# A minibinder against the helical face of FliJ

The site on the flagellar protein FliJ from Sphingomonas poses a problem of mixed chemistry. Two helices and their connecting loop display aromatic and aliphatic side chains among polar ones, with a basic residue near one end and acidic residues at the other. A binder has to cover the nonpolar surface while accommodating the charges around it. Here that binder is a helical protein of 72 residues.

Every structure and binding outcome below is a prediction from computed models, and none is a measurement.

Target sequence: MLRQSDPRKLARLAEVHLAIKAREEDALTRTRAAEIAACESEKVALEDMRIAQENWLDCHAQSGFAPDYSRALASRLIVRDATAERAGGEHREAIEAHRQQEDIWRMAEARMRSTKDRLRAAQRDAARRREEKRLDALSDRITHDWSRS

Starting binder: DIEALLEEGRRRFGGPDSIVVQVAEQAAFIVRERGRLIPGTALDDPELLARLSPDEREYLRRVLEILREMRR

A model of the two together, with the target as the first chain:
């Protein structure tokens, strides 16, 4: 038999959902921290690239042109551009991971809220049944007392 | 064809150590390695252009046009 109104079973289920929600909240915090860290890494990589770009341009504007130095700066610019592209990709991945965790957390919260609502309803029903039994027992005792005299 | 244009620059402008040839060859090298023209490697720096003849400037303009089309 299904016991959907059993307050003890619903209370245990609510404890499980609360633990799941807490776990998903911790994961949400971690993905936010990872997104922030990836954002900062991309900012550093972009600044390093901007500096490499300026250095390459500046070496051609100087009165003494140095071809070997110019080529070395071009090679550095290539490395910095690749690093910035990788950091940007990692930041976009971290954004998506955090967004996905938000969805997971929302589902966990909704399940917890639904179970707590069911628990409250079951508790009200149980309390009402206990009060009905008390009143029935009192009525029976009064009836019995009058019938004996 | 970018290689033909680079060869033209070496013939016309004094060989591989000239500033205009080196800038064109390095820009082409960067595009080959990165698959696109990197911002800030545009050949429009006023101090660089001031050191070049009108023919050298027109040559670099042609190089830049081809490199922009080589994006990927």
């Amino acid at each position: 038999m299904l016991r959907q109104s059993d307050p003890r079973k619903l209370a245990r289920l609510a404890e499980v959902h609360l633990a799941i929600k807490a776990r998903e909240e911790d994961a949400l915090t971690r993905t936010r921290a990872a997104e922030i860290a990836a954002c900062e890494s991309e900012k550093v990589a972009l600044e390093d690239m901007r500096i490499a770009q300026e250095n390459w341009l500046d070496c051609h504007a100087q009165s003494g042109f140095a071809p070997d130095y110019s080529r070395a700066l071009a090679s550095r610019l290539i490395v910095r551009d690749a690093t910035a592209e990788r950091a940007g990709g990692e930041h976009r991945e971290a954004i998506e991971a955090h967004r996905q965790q938000e969805d997971i957390w929302r589902m966990a919260e909704a399940r917890m809220r639904s179970t707590k609502d069911r628990l409250r309803a079951a508790q009200r029903d149980a309390a009402r049944r206990r009060e009905e039994k008390r009143l029935d027992a009192l009525s029976d005792r009064i009836t019995h007392d009058w019938s004996r005299s | 064809d970018i290689e033909a244009l680079l060869e033209e620059g070496r013939r016309r402008f004094g060989g591989p150590d000239s500033i205009v040839v080196q800038v064109a060859e390095q820009a082409a090298f960067i595009v080959r390695e990165r698959g696109r023209l990197i911002p800030g490697t545009a050949l429009d720096d006023p101090e660089l252009l001031a050191r070049l003849s009108p023919d050298e400037r027109e040559y670099l303009r042609r190089v830049l046009e081809i490199l922009r089309e080589m994006r990927r």

In the starting model, the binder's second helix runs along the site, from target H60 and F65, past W56 and I78, to D81 and E85. The following binder loop and third helix lie alongside. Each variant is made from the running best, initially this starting binder, and is compared with it. Swaps always refer to binder residues.

## The acidic patch and the target's loop

R34K shortens an arginine on the second helix that rests against target I78, D81 and A82 and forms salt bridges with D81 and E85. According to the structural model, the swap greatly decreases binding. No reliable bound arrangement emerges, although lysine keeps the positive charge. Arginine's reach and broad guanidinium group may be what lets it engage both acids. The starting binder stays.

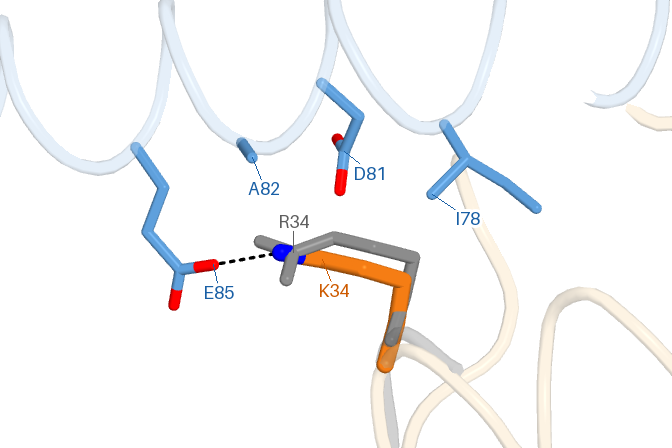
R34K beside target I78, D81, A82 and E85, with the old side chain gray, the new one orange and target residues blue. Each close-up shows one of several predicted models, with close polar atoms joined by dashes; the text counts only contacts that most of the models share.

Q22W and A42I enlarge two side chains together. Binder Q22 touches target F65 and hydrogen bonds to R71, while binder A42, in the loop, only grazes target L57. In silico, the pair should lower affinity, and it is dropped. W22 lies against target F65, P67 and R71, and I42 against target W56, L57 and H60. The hydrogen bond is gone, however, and binder Q26 loses target A74, suggesting that the added bulk disturbs the neighboring fit.

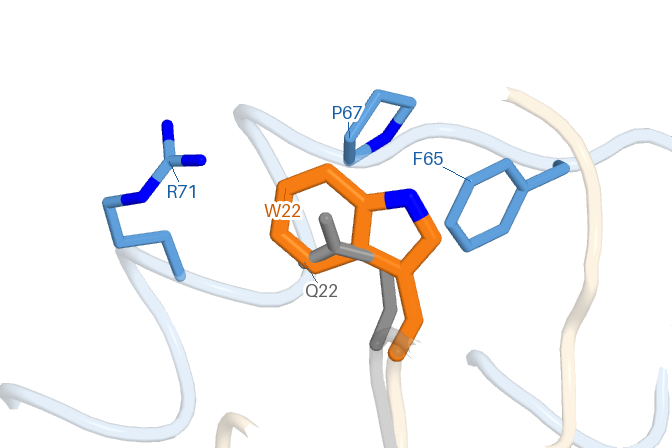
Q22W with target F65, P67 and R71.

R36Q replaces a loop arginine that forms a salt bridge with target D81, and E47M changes a third-helix residue that brushes target A61. Placed in the running best, these swaps shift predicted binding unfavorably, so neither is kept. Q36 has no lasting partner and M47 remains marginal, although binder I30 gains target W56. The lost salt bridge is a plausible cause, but this variant does not isolate it.

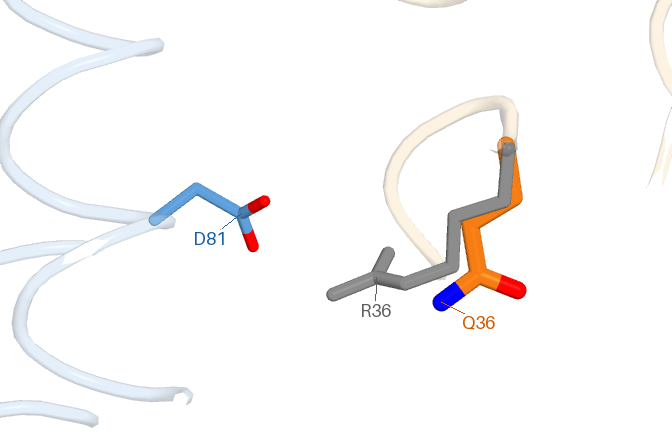
R36Q with target D81.

I19A trims a second-helix isoleucine that sits against target H60 and F65. It comes with G40P, at a loop glycine in faint contact with target Q53 and L57. Introducing both is predicted to lower affinity sharply, and the running best stands. The model cannot place this binder with confidence. Lost nonpolar packing, a stiffened loop or both could be responsible.

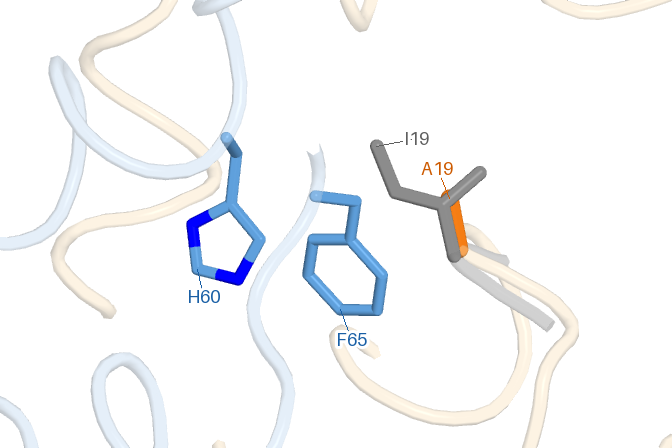
I19A laid onto the earlier design's pose, with target H60 and F65.

Q22E puts a charge on the glutamine next to target F65 and R71, while I30Q makes polar a residue that covers target A74 and I78. Under these swaps, the interface is expected to become much weaker, and both are discarded. There is no dependable complex to inspect. Glutamate might in principle pair with target R71, but burying polar groups against nonpolar surface probably costs more than such a pairing returns.

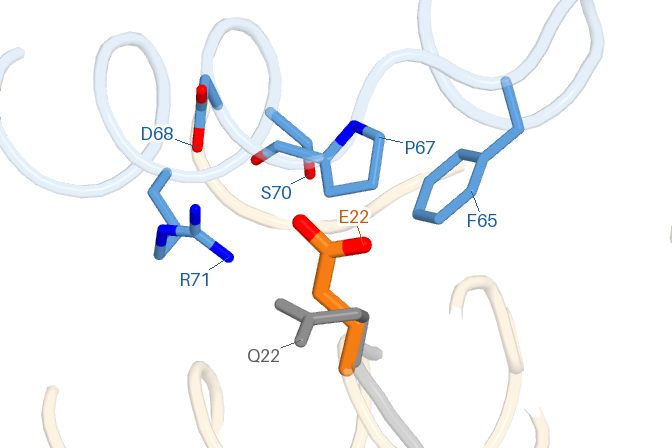
Q22E laid onto the earlier design's pose, near target F65, P67, D68, S70 and R71.

## The binder's loop and fourth helix

R36L, on its own, exchanges the arginine paired with target D81 for a branched hydrocarbon. The modelled interaction suffers badly, with no well-defined binding mode, and R36 stays. Leucine offers a carboxylate neither charge nor hydrogen bonds, which supports the inference that this salt bridge matters.

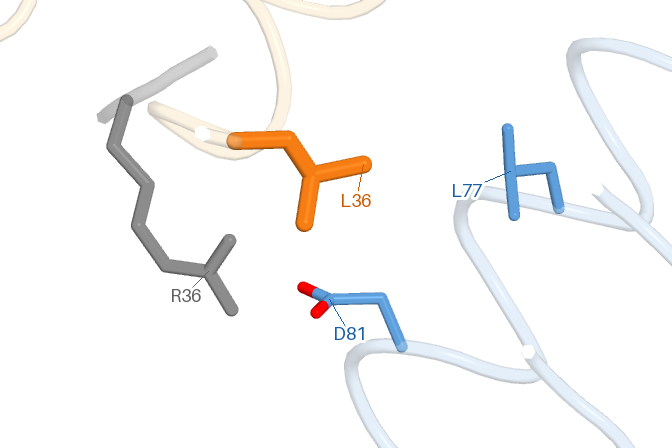
R36L with target L77 and D81.

R68Q removes a positive charge from the fourth helix, at a position that makes no sustained contact with the target. According to the structural model, it increases binding, and this variant becomes the running best. Q68 is also clear of the target. Elsewhere, binder I30 trades target A74 for W56, but the contacts do not explain the gain.

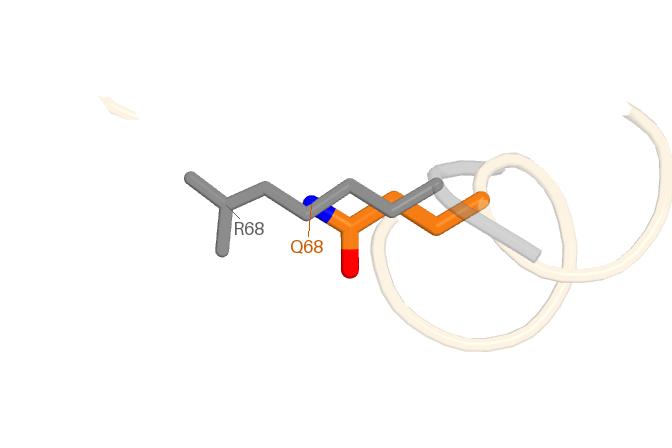
R68Q, with no target residue close enough to be drawn.

Q22Y and E33Y put tyrosines on the second helix. Binder Q22 now meets target F65 and P67 and hydrogen bonds to R71, and binder E33 leans on target I78. Placed in the running best, the pair shifts computed binding very unfavorably and is set aside. The binder's placement becomes uncertain. The rings may crowd the helix against the target, though their separate effects are unknown.

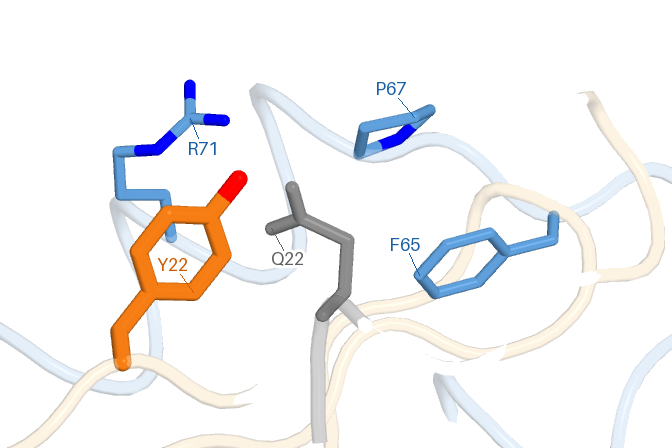
Q22Y laid onto the earlier design's pose, with target F65, P67 and R71.

R36F puts an aromatic ring in place of the loop's salt bridge to target D81. Introducing it lowers predicted affinity by a wide margin, so the running best is unchanged. No convincing complex forms in the model. Phenylalanine is flat, like the tip of arginine, but shape apparently cannot substitute for polar, positively charged chemistry here.

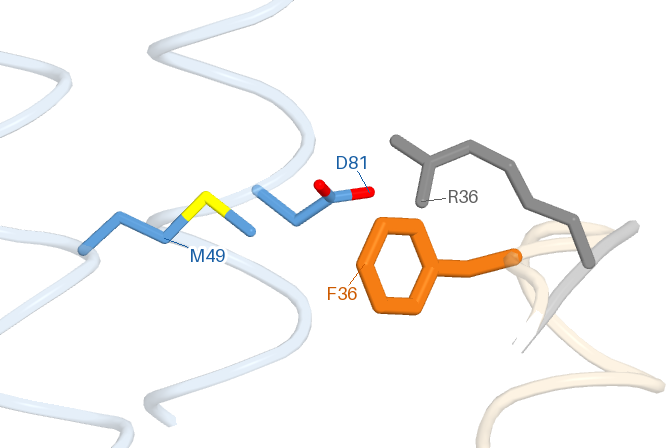
R36F laid onto the earlier design's pose, with target M49 and D81.

## The surface around target I78

F29R and I30M change neighbors on the second helix. Binder F29 touches target I78, and binder I30 touches target W56 and I78. The predicted interaction benefits, and both swaps join R68Q in the running best. R29 keeps target I78 and adds packing and a hydrogen bond with S75. M30 spreads across target W56, A74, L77 and I78, and binder I38 also reaches I78. Flexible methionine may fill this surface better than a β-branched isoleucine, while arginine may suit its polar rim. The credit belongs to the pair.

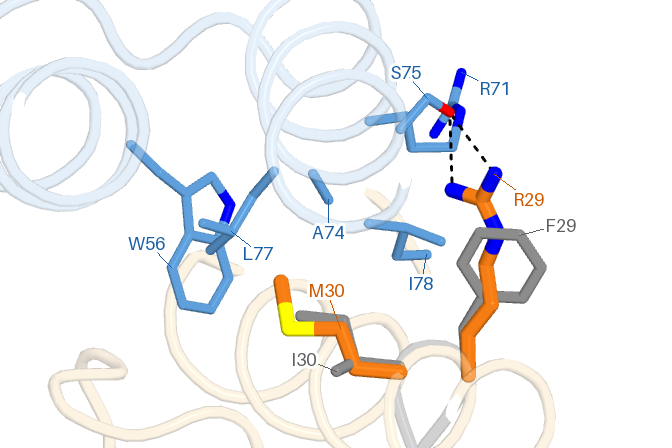
I30M and F29R with target W56, R71, A74, S75, L77 and I78.

R34V removes the arginine that spans target I78, D81, A82 and E85, and D45M changes a loop residue lying against target L57. Under these swaps, the modelled interface becomes weaker, and neither goes forward. V34 retains only target I78, and M45 still meets L57. Binder R36 picks up a salt bridge to target E85, and binder L48 settles against target H60. These adjustments may offset only part of what R34 supplied.

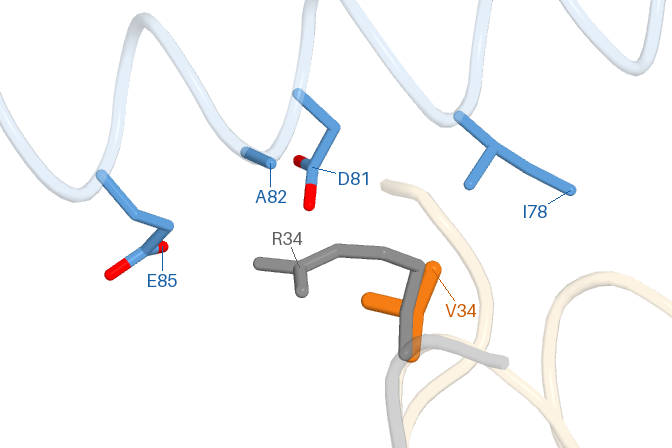
R34V with target I78, D81, A82 and E85.

Q22W and R36Y add rings at opposite ends of the interface, where binder Q22 contacts target F65, P67 and R71 and binder R36 pairs with target D81. According to the structural model, they decrease binding severely, leaving no trustworthy pose, and are dropped. The result agrees with earlier losses at both positions, without showing how much each contributes.

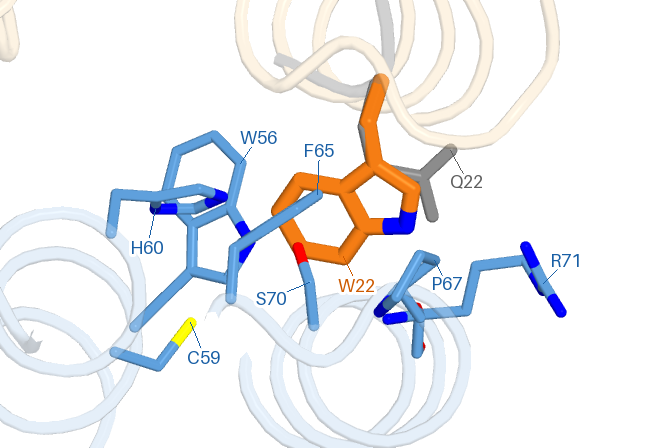
Q22W laid onto the earlier design's pose, with target residues including W56, H60, F65, P67 and R71.

E33R reverses the charge of the glutamate beside target I78. In silico, it should lower affinity greatly, so E33 is retained. The model settles on no clear binding geometry. One possibility is that E33 balances the binder's nearby R29, R34 and R36, and that another arginine concentrates too much positive charge there.

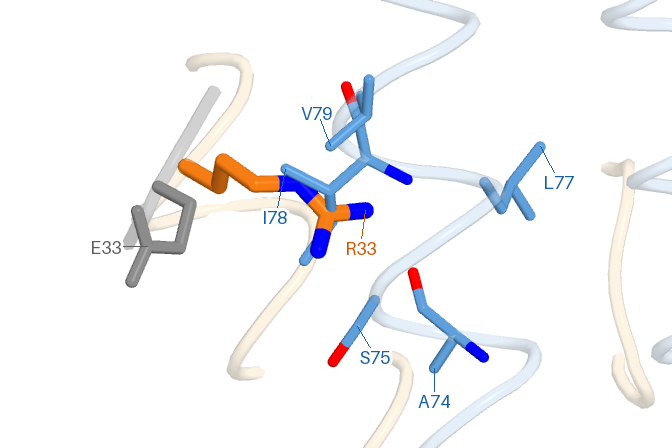
E33R laid onto the earlier design's pose, with target A74, S75, L77, I78 and V79.

## The aromatic face and its flanks

Q22V puts a compact nonpolar residue where glutamine meets target F65, P67 and R71. G40P accompanies it, at the glycine that skims target Q53 and L57. Placed in the running best, the pair shifts predicted binding favorably, and both are carried forward.

V22 keeps the same partners, while P40 makes no persistent contact. The backbone of binder P16 gains a hydrogen bond to target R71. Binder I38 and P39 now rest on target Q53, though P39 loses its backbone hydrogen bond there, and binder E33 and I38 leave target I78. Valine may fit the target's loop more neatly, and proline may hold the binder's loop in a useful shape. Since G40P is tolerated here, I19A looks the likelier cause of their earlier joint loss, although the background differs.

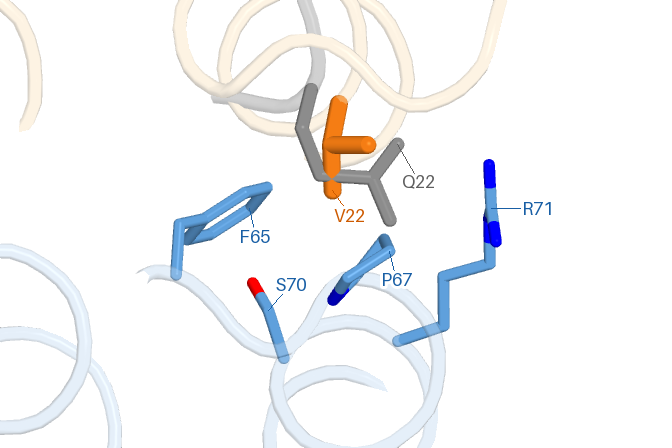
Q22V with target F65, P67, S70 and R71.

L48M changes a third-helix leucine that only just reaches target H60. Introducing it keeps predicted affinity about the same, and it is not adopted. M48 makes fuller contact with target H60, and binder D45 gains target L57. Meanwhile, binder Q26 loses target W56, binder E47 loses target A61, and binder R51 loses its hydrogen bond to the target's H60 backbone. The gains and losses appear to cancel.

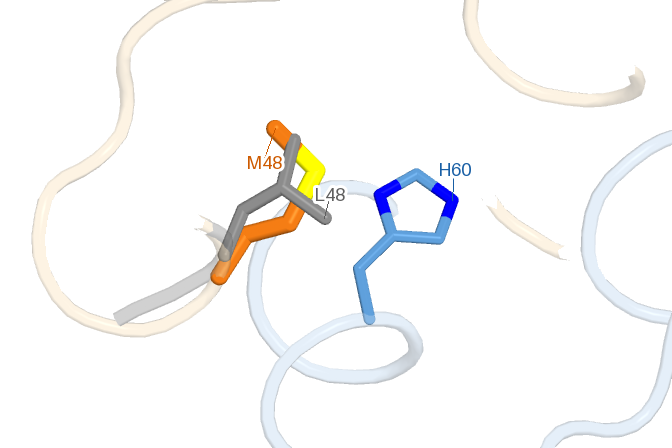
L48M with target H60.

M30S shrinks the methionine covering target W56, A74, L77 and I78, while L48F enlarges the leucine at the edge of target H60. Under these swaps, the interface is expected to become weaker, and the running best holds. F48 does lie against target H60, but S30 has no stable contact. Binder V22, Q26 and I38 also lose target P67, R71 and Q53, respectively. Extra packing at the edge probably cannot repay a gap in the center.

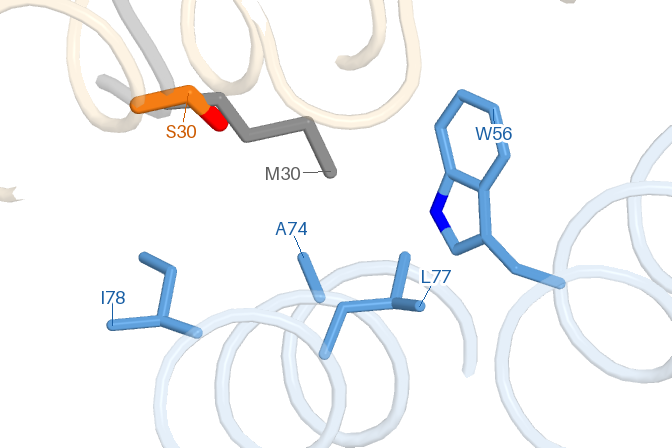
M30S with target W56, A74, L77 and I78.

P39A removes the ring of a loop proline that sits on target Q53, W56 and L57. The computed interaction is essentially unaffected, and P39 stays. A39 only brushes target Q53, W56 and L77. Binder I38 moves from target Q53 to I78, binder E33 regains target I78, and binder D45 meets target L57. The loop seems able to redistribute its contacts at little cost.

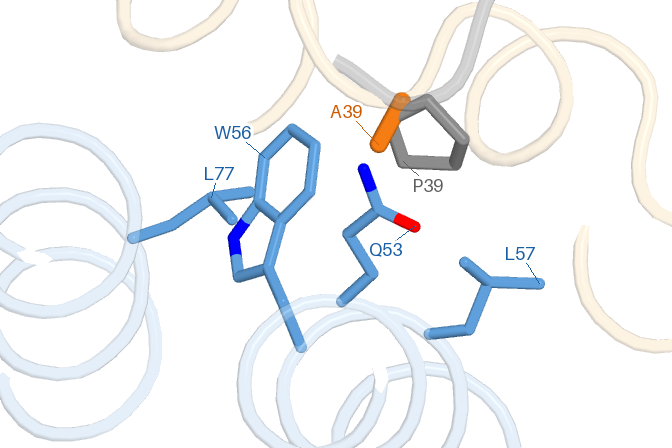
P39A with target Q53, W56, L57 and L77.

R34Y puts a large neutral side chain where arginine contacts target I78 and A82 and bridges D81 and E85. According to the structural model, it decreases binding, and it is not kept. Y34 holds target I78 and A82 but forms no salt bridges. Binder Q26, R29 and M30 also lose packing with target R71, S75 and A74, respectively. Together with the lysine and valine variants, this suggests that the position depends on both arginine's charge and its shape, though the contacts do not explain why lysine fares so badly.

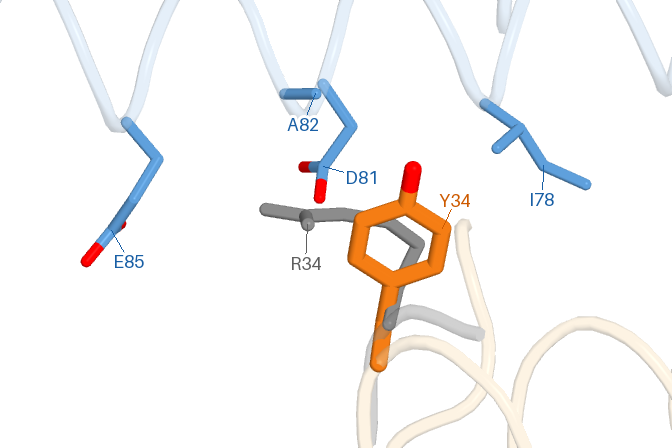
R34Y with target I78, D81, A82 and E85.

## The whole interface

The best design overall carries Q22V, F29R, I30M, G40P and R68Q. It is predicted to bind far better than the starting binder, and its interface is modelled with confidence.

Final binder: DIEALLEEGRRRFGGPDSIVVVVAEQAARMVRERGRLIPPTALDDPELLARLSPDEREYLRRVLEILQEMRR

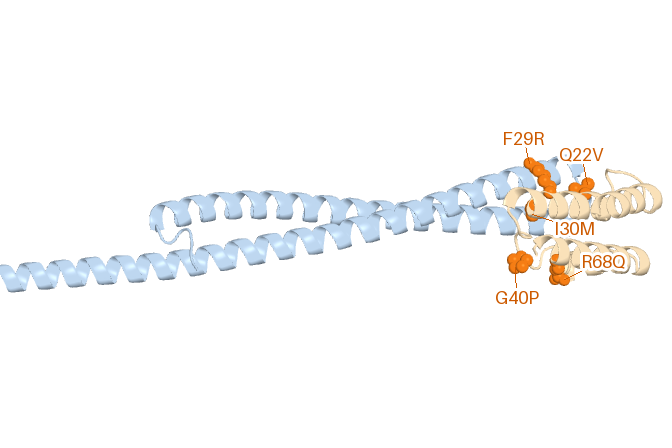
The whole final complex, with the target pale blue, the binder pale orange and side chains that differ from the start shown as orange spheres.

At the acidic end, the predictions favor arginines at binder positions 34 and 36, the first spanning target D81 and E85 and the second pairing with D81. In the center, they favor a long, flexible nonpolar residue at binder position 30 over target W56, A74, L77 and I78, together with an arginine at binder position 29 that reaches target S75. Near the target's loop, they favor keeping binder I19 against target H60 and F65 and placing a compact valine at binder position 22, though the evidence for both comes from paired swaps.

Binder positions 39 and 48 tolerate the modest changes tried singly. Proline at binder position 40, alongside V22, and glutamine at 68 belong to the favored design without steadily touching the target. The predictions argue against replacing either R34 or R36, even R34 with lysine, and against reversing the charge of binder E33. They also disfavor the variants carrying aromatic or acidic residues at binder position 22, or polar residues at position 30.